Side-chain chemistry of a nanobody designed against a Vibrio DUF2541 protein

Our target is a DUF2541 family protein from Vibrio, or possibly one domain of it. Here is its sequence: MRWFTAFIALVAFNVSANTLTLSSHPDTLAQNIRSSWQECDEQTWCEDKLAYYRGSYVAEATISQSSLEIELLSEFSTHQLSQLQLNLRSDGFSLQSVEVMGERFDISQQSSQHSVSEINASLVQFINRYPQTVARQLAWQSELWDAELISDGEIISLRFMSRD

The site lies mostly on beta strands. It is rich in acidic residues, including D41, D48, E60, E71, E75, D152 and E154, and among them sit the hydrophobic V58, L73, I150 and I155.

The binder is a nanobody of 122 residues, and it starts out like this: QVQLQESGGGLVQAGGSLRLSCAASGNIDPTQIYGWYRQAPGKEREFVASIYKRRLTRYADSVKGRFTISRDNAKNTVYLQMNSLKPEDTAVYYCAVRDLDSPGPLGEYEYWGQGTQVTVSS

Backbone model:
Amino acid sequence: MRWFTAFIALVAFNVSANTLTLSSHPDTLAQNIRSSWQECDEQTWCEDKLAYYRGSYVAEATISQSSLEIELLSEFSTHQLSQLQLNLRSDGFSLQSVEVMGERFDISQQSSQHSVSEINASLVQFINRYPQTVARQLAWQSELWDAELISDGEIISLRFMSRD
Amino acid sequence: QVQLQESGGGLVQAGGSLRLSCAASGNIDPTQIYGWYRQAPGKEREFVASIYKRRLTRYADSVKGRFTISRDNAKNTVYLQMNSLKPEDTAVYYCAVRDLDSPGPLGEYEYWGQGTQVTVSS
């Protein structure tokens, strides 16, 4: 008489949310998304909580035979808008243009006629013409990606599109 | 050039439920943001809820946990499920839409519906 109740302590771990890392080739990233995100529509995978640097986002990916598109969505804040721009630069993106209130500042067009210092000064003046809550679209480019950062004072959308 | 038509309003007792619909026609784009706003007599129009891409939803604090916004892209229709209704929810409810990248101040929606009356009796 006497049984041993061997109690195996089950440590419940919450599996961490997926993390977006753009250093991988888009084909490799697409394979990882297919295996770890939830398919939520035709050719669309979804993640309710995706880490990108220190931020957490609602995300969708569209994967076709030749392309990968990833969209990160969050509520607007001026801090989040600023952090995403720093994160893009850390991932090797450079800003190509800014559009605010129907006006466009094209950095690549400026670079043929102006120094980097002049362009940066003009860009700062252009961006500061309007409050950060005013809708704006920033076009970014890296070796492997185009990115479109849109902020309208209500939400932020950051969309990555694999380059041909 | 989006046209919006609300429906589903009416008279309901406190604690009841209603579902509002907003049917959209015209140049429909999946990148559009749909919102619900309401205006009680003598008050300014106020934000209720918004939805982008079926997945990013926002709610006014006064309706969180009671109201749910959803979107059916196949029908080009946005819904507002209203539960646990209170007399304070009595208002004309408006659907509105804008493009994510539209220029303009925060909260300016490009297209509005004509509104549907919701009346909550005690």

Numbering runs sequentially along each chain, without an antibody scheme. All the structures and binding changes here come from computer prediction, and none has been measured in the lab.

At the outset, the binder's CDR2 lies across target L73 and the surrounding acids, CDR3 reaches target I150, D152 and E154, and I33 in CDR1 rests on target I155. Each round mutates the best design so far, which we call the working design.

In round one, R58G/L106I is predicted to reduce affinity compared with the working design. Binder R58, in CDR2, lies against target E75 and E154 and forms salt bridges with them, all of which glycine gives up. In CDR3, binder position 106 loses its contact with target G153. The missing salt bridges are the likelier cause, but this round alone cannot separate the mutations. Neither is kept.

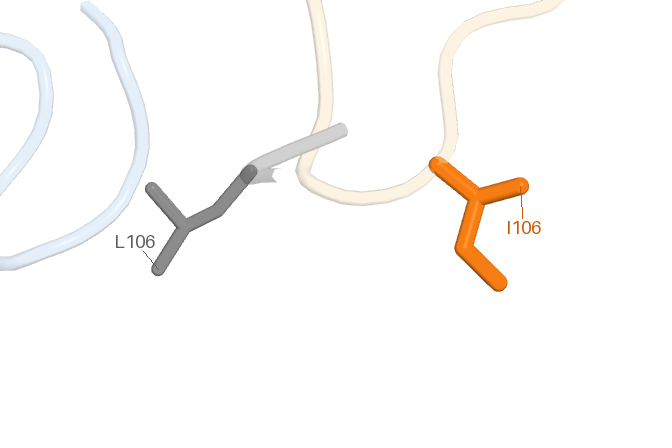
L106I, with the old binder laid onto the new pose, the old side chain gray and the new one orange; target residues, blue in close-ups, are too distant to be drawn here. The close-ups each come from a single predicted structure, whose polar contacts are dashed; some don't hold up in repeat predictions, and the text doesn't count them.

In round two, the binder is altered by P103Y, and its modelled grip stays about as it was. The CDR3 proline rests on target M101. Tyrosine keeps that contact and reaches target E99, while binder R55 settles against target D48. The added contact brings no clear benefit, so proline stays.

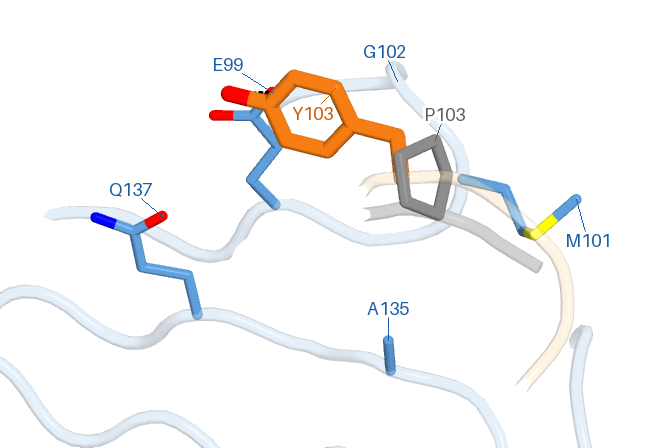
P103Y beside target E99, M101, G102, A135 and Q137.

Round three brings R98W/L100I, both in CDR3, and the binding outlook is likely negative. Binder R98 forms salt bridges with target D152 and E154, whereas neutral tryptophan offers only a hydrogen bond to D152. Isoleucine at 100 still meets target I150 and I155 but loses D152, and binder L106 leaves target G153. Lost charge pairing is a plausible explanation, though either mutation could contribute. We drop both.

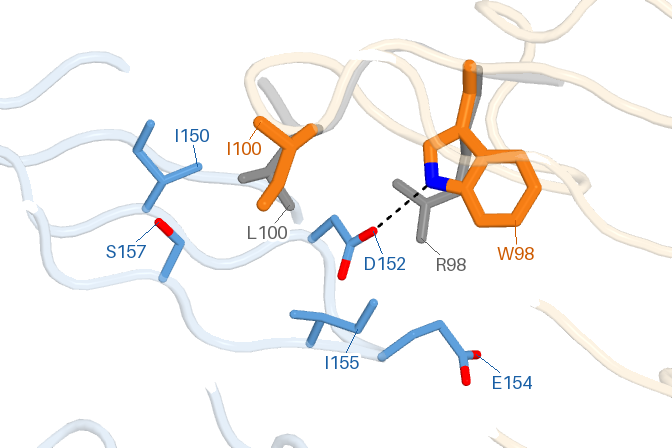
R98W/L100I with target I150, D152, E154, I155 and S157.

Round four is L106I alone, with no appreciable effect on affinity expected. Isoleucine sits against target G153 as leucine does, a swap between hydrophobic side chains of equal size. That points to R58G as the trouble in round one. The working design keeps its leucine.

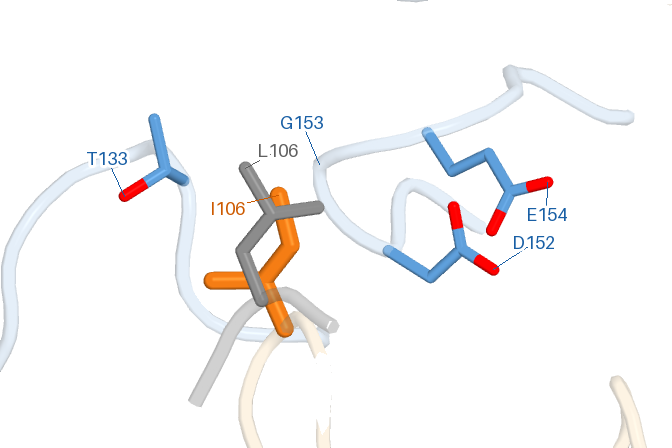
L106I near target T133, D152, G153 and E154.

In round five, the binder with K53Y should bind less avidly than the working design. This CDR2 lysine makes a salt bridge with target E71, and tyrosine trades it for contact with target L73. Apparently the hydrophobic contact does not repay the lost charge pair, and we set the mutation aside.

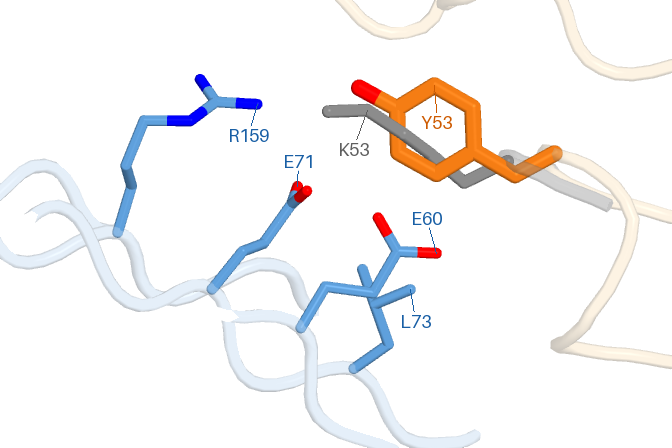
K53Y among target E60, E71, L73 and R159.

In round six, Y52H/R55K is predicted to reduce affinity sharply. In CDR2, Y52 hydrogen-bonds to target E71 and lies against L73 and I155, while binder R55 runs along target C46 and V58 and pairs with D48. The variant cannot be placed reliably on the target, so we have no new contacts to read. The shorter side chains may fail to reach their partners, but we cannot say which matters more. Both are discarded.

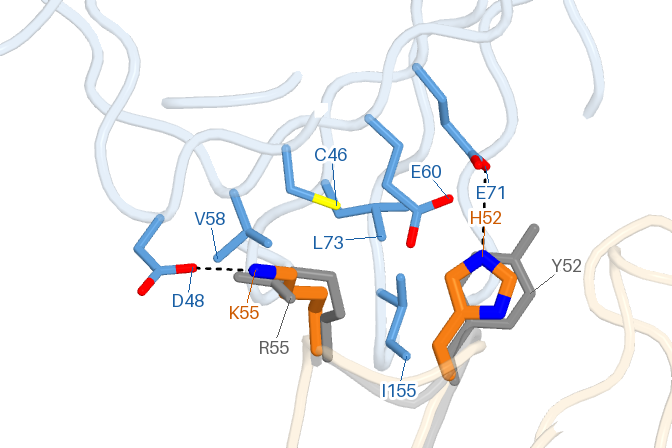
Y52H/R55K with target C46, D48, V58, E71, L73 and I155.

Round seven alters the binder by P103A, leaving its predicted hold essentially unchanged. Alanine gives up the contact with target M101, and binder L100 loses touch with target D152. Taken with the tyrosine result, this suggests that position 103 carries little of the interface. We stay with proline.

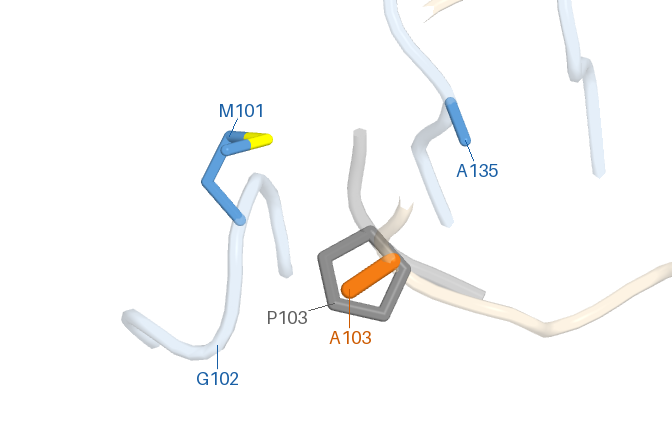
P103A near target M101, G102 and A135.

For R58K, in round eight, the computed outlook is unfavorable. Lysine keeps the positive charge, yet it only grazes target E154, and the salt bridges with E75 and E154 are gone. Charge alone seems insufficient here. Arginine is longer, and its broad guanidinium group is probably better able to span neighboring carboxylates. R58 remains.

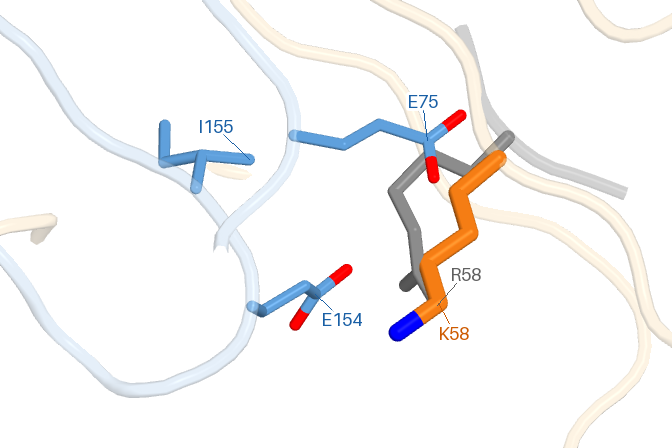
R58K beside target E75, E154 and I155.

Round nine combines K53Y/L106K, and the expected effect on affinity is detrimental. Binder position 53 again loses its salt bridge with target E71, the tyrosine now leaning on target E60. Binder position 106 shifts from target G153 to T133, and binder R55 gains a salt bridge with target E60. These new contacts do not appear to offset K53Y, and neither mutation goes forward.

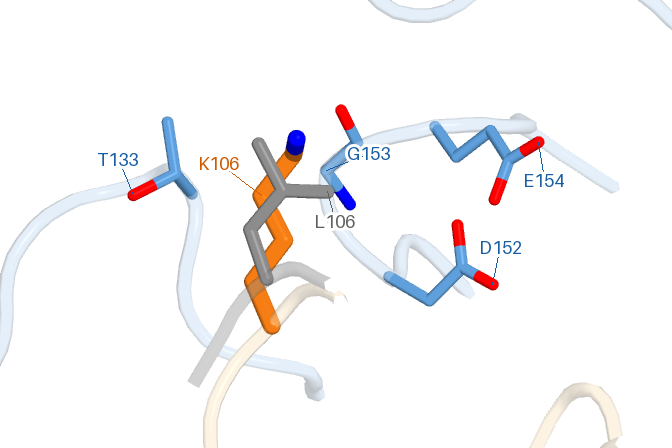
L106K with target T133, D152, G153 and E154.

With G104S, in round ten, the binder should bind about as avidly as the working design. This CDR3 glycine only brushes target M101, and serine finds no lasting partner. The loop's contacts shuffle: binder P103 gains target A135, binder P105 gains target M101, and binder L106 loses target G153. Those changes may cancel or simply matter little. Glycine stays.

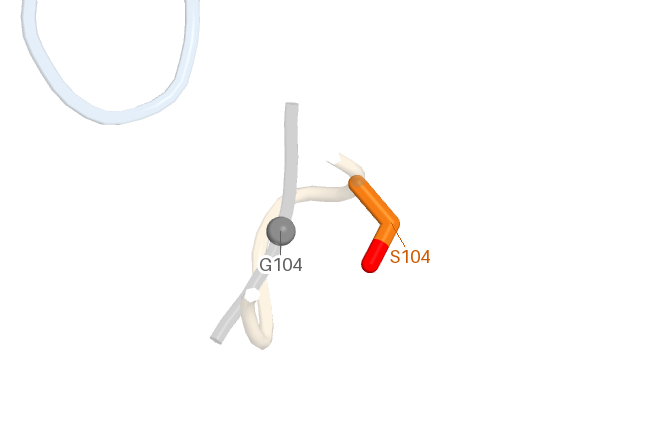
G104S, with the old binder laid onto the new pose and no target residue near enough to draw.

In round eleven, K53Y/S102Y is predicted to lower affinity. The salt bridge with target E71 disappears again, and this time binder Y53 has no consistent contact at all. In CDR3, position 102 merely skims target A135 as either serine or tyrosine. The tyrosine at 53 behaves differently in each variant, so the lost salt bridge looks like the common cause. We keep neither mutation.

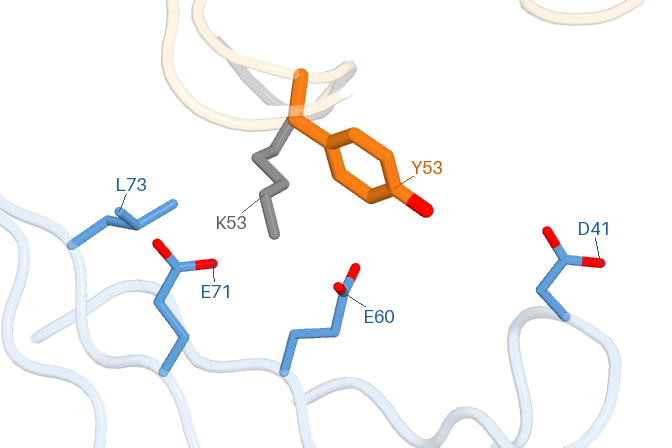
K53Y with target D41, E60, E71 and L73.

In round twelve, the binder is altered by Y52I/R98Y, and its modelled grip is greatly loosened. No trustworthy bound arrangement emerges, so we can reason only from what is removed. Isoleucine cannot make the hydrogen bond from binder position 52 to target E71, and tyrosine at 98 cannot form salt bridges with target D152 and E154. Either loss could matter, and the pair is rejected.

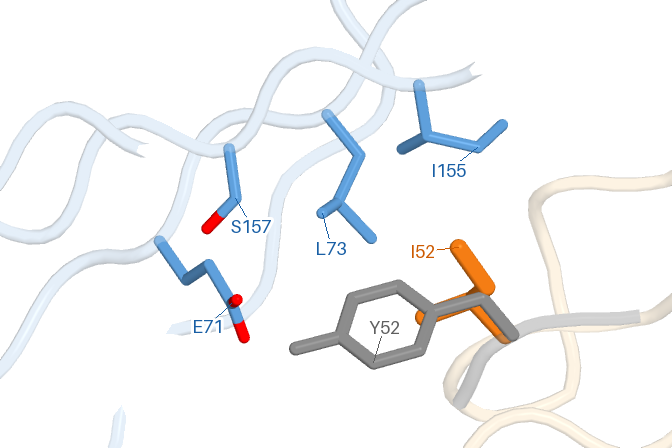
Y52I near target E71, L73, I155 and S157.

Round thirteen is R98F, and its predicted binding outlook is strongly negative. This mutation alone leaves the binder's placement uncertain. Phenylalanine offers target D152 and E154 neither a positive charge nor a hydrogen bond donor. Every variant with an aromatic residue at 98 has fared worse, which suggests that this acidic spot needs a cationic partner. Arginine stays.

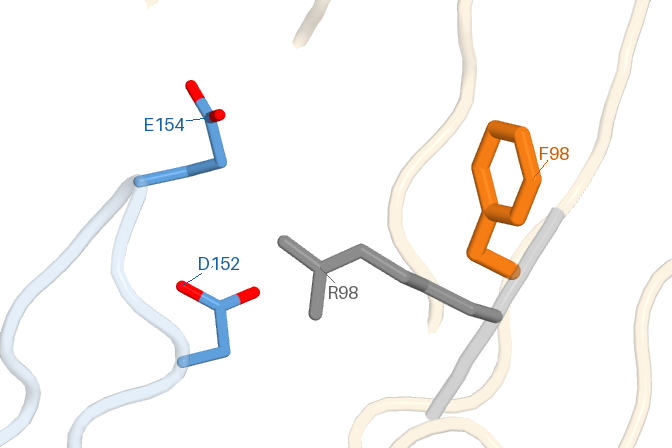
R98F with target D152 and E154.

In round fourteen, the expected effect of K53P on affinity is severely detrimental. Again there is no dependable model of the complex. Proline removes the charge that pairs with target E71, as tyrosine does, but it also restricts the backbone and lacks an amide hydrogen. A distorted CDR2 could explain the larger loss. The working design is unchanged.

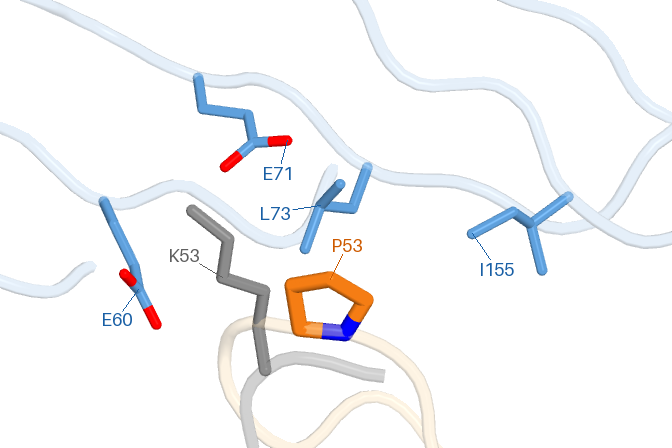
K53P, with the variant laid onto the earlier design's pose, near target E60, E71, L73 and I155.

In round fifteen, the binder with K53R should bind more avidly than the working design. Arginine preserves the salt bridge with target E71 and also lies against E60, E71 and L73. Next door, binder R54 gains contact with target E60, including a backbone hydrogen bond. Tyrosine could reach L73 or E60 only at the cost of the charge, and arginine probably succeeds by supplying charge and surface together. K53R enters the working design.

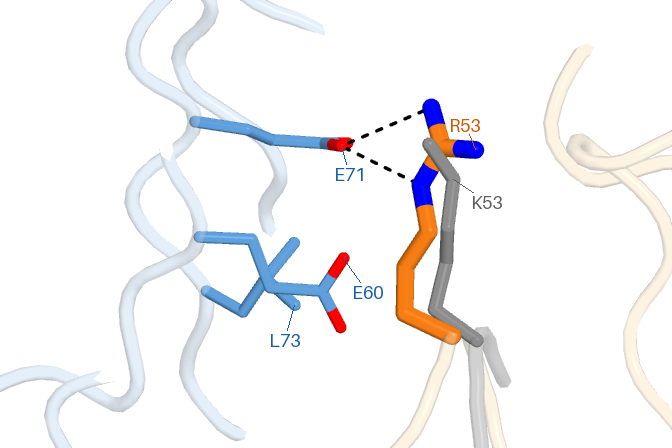
K53R among target E60, E71 and L73.

In round sixteen, L56F is predicted to enhance affinity over this new working design. The CDR2 leucine sits on target L73, S74 and I155, and phenylalanine covers these while extending to V58 and E75. Elsewhere, binder Y52 nestles against target E71, while target E154 loses its hydrogen bond from binder S50 and its packing with binder R58. Fuller coverage of the hydrophobic patch by the broad ring plausibly outweighs those losses. We carry L56F forward alongside K53R.

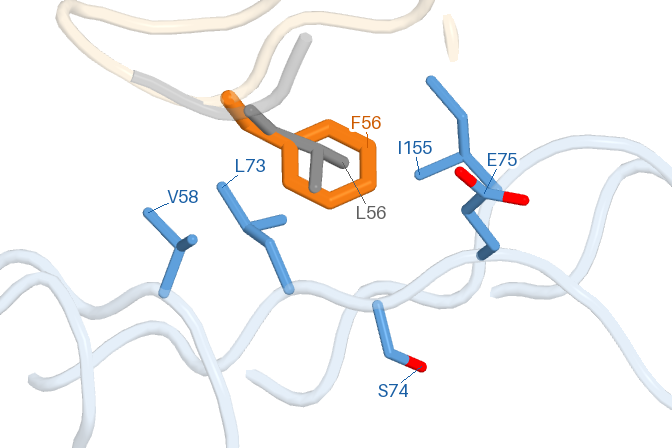
L56F with target V58, L73, S74, E75 and I155.

In round seventeen, the binder is altered by L106P/Y109R, and its computed grip tightens. In CDR3, Y109 has no regular partner, whereas arginine forms salt bridges with target D152 and E154, lies against D152 and hydrogen-bonds to its backbone. Binder position 106 makes only glancing contact before and after. One possible cost is that binder E110 now sits near the like charge of target E154. The arginine is the more obvious explanation for the gain, but proline may help shape the loop, and neither is tested alone. We keep both.

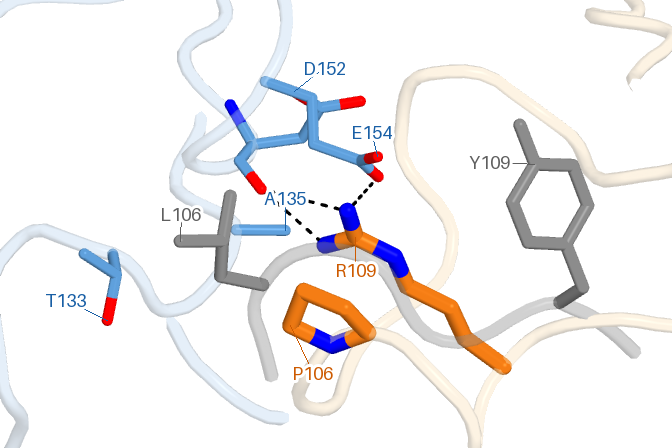
L106P/Y109R, with the old binder laid onto the new pose, near target T133, A135, D152 and E154.

The best design overall is therefore K53R/L56F/L106P/Y109R. It is predicted to bind far better than the starting nanobody, and its interface is modelled with confidence. Here is its sequence: QVQLQESGGGLVQAGGSLRLSCAASGNIDPTQIYGWYRQAPGKEREFVASIYRRRFTRYADSVKGRFTISRDNAKNTVYLQMNSLKPEDTAVYYCAVRDLDSPGPPGEREYWGQGTQVTVSS

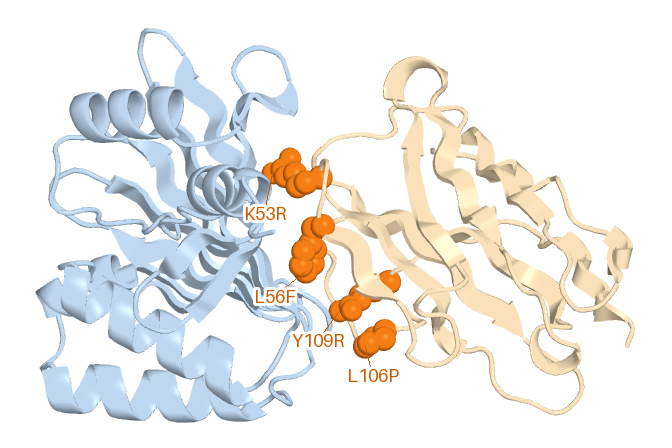
The whole final complex, with the target pale blue, the binder pale orange and the side chains of K53R/L56F/L106P/Y109R as orange spheres.

So what does this target want from a binder? The predictions favor arginines that reach its acidic residues, arranged around hydrophobic side chains that cover its strands. In CDR2, arginine is preferred even to lysine, both at 53, facing target E71, and at 58, facing target E75 and E154. In CDR3, R98 pairs with target D152 and E154, and binder R109, favored together with P106, joins it there. Over target V58, L73 and I155, binder position 56 does better with phenylalanine than with leucine.

Binder Y52 and R55 also look worth preserving, as does L100 against target I150 and I155, though that evidence comes only from paired mutations. Binder R54 pairs with target D41 and E60 in the final model but is never varied. Positions 103, 104 and 106 of the binder tolerate the single mutations tried, without clear gain. What the predictions disfavor is an aromatic residue at 98, tyrosine or proline at 53, and a shorter side chain at 58. At those charged positions, they favor keeping the salt bridge first and adding contact around it.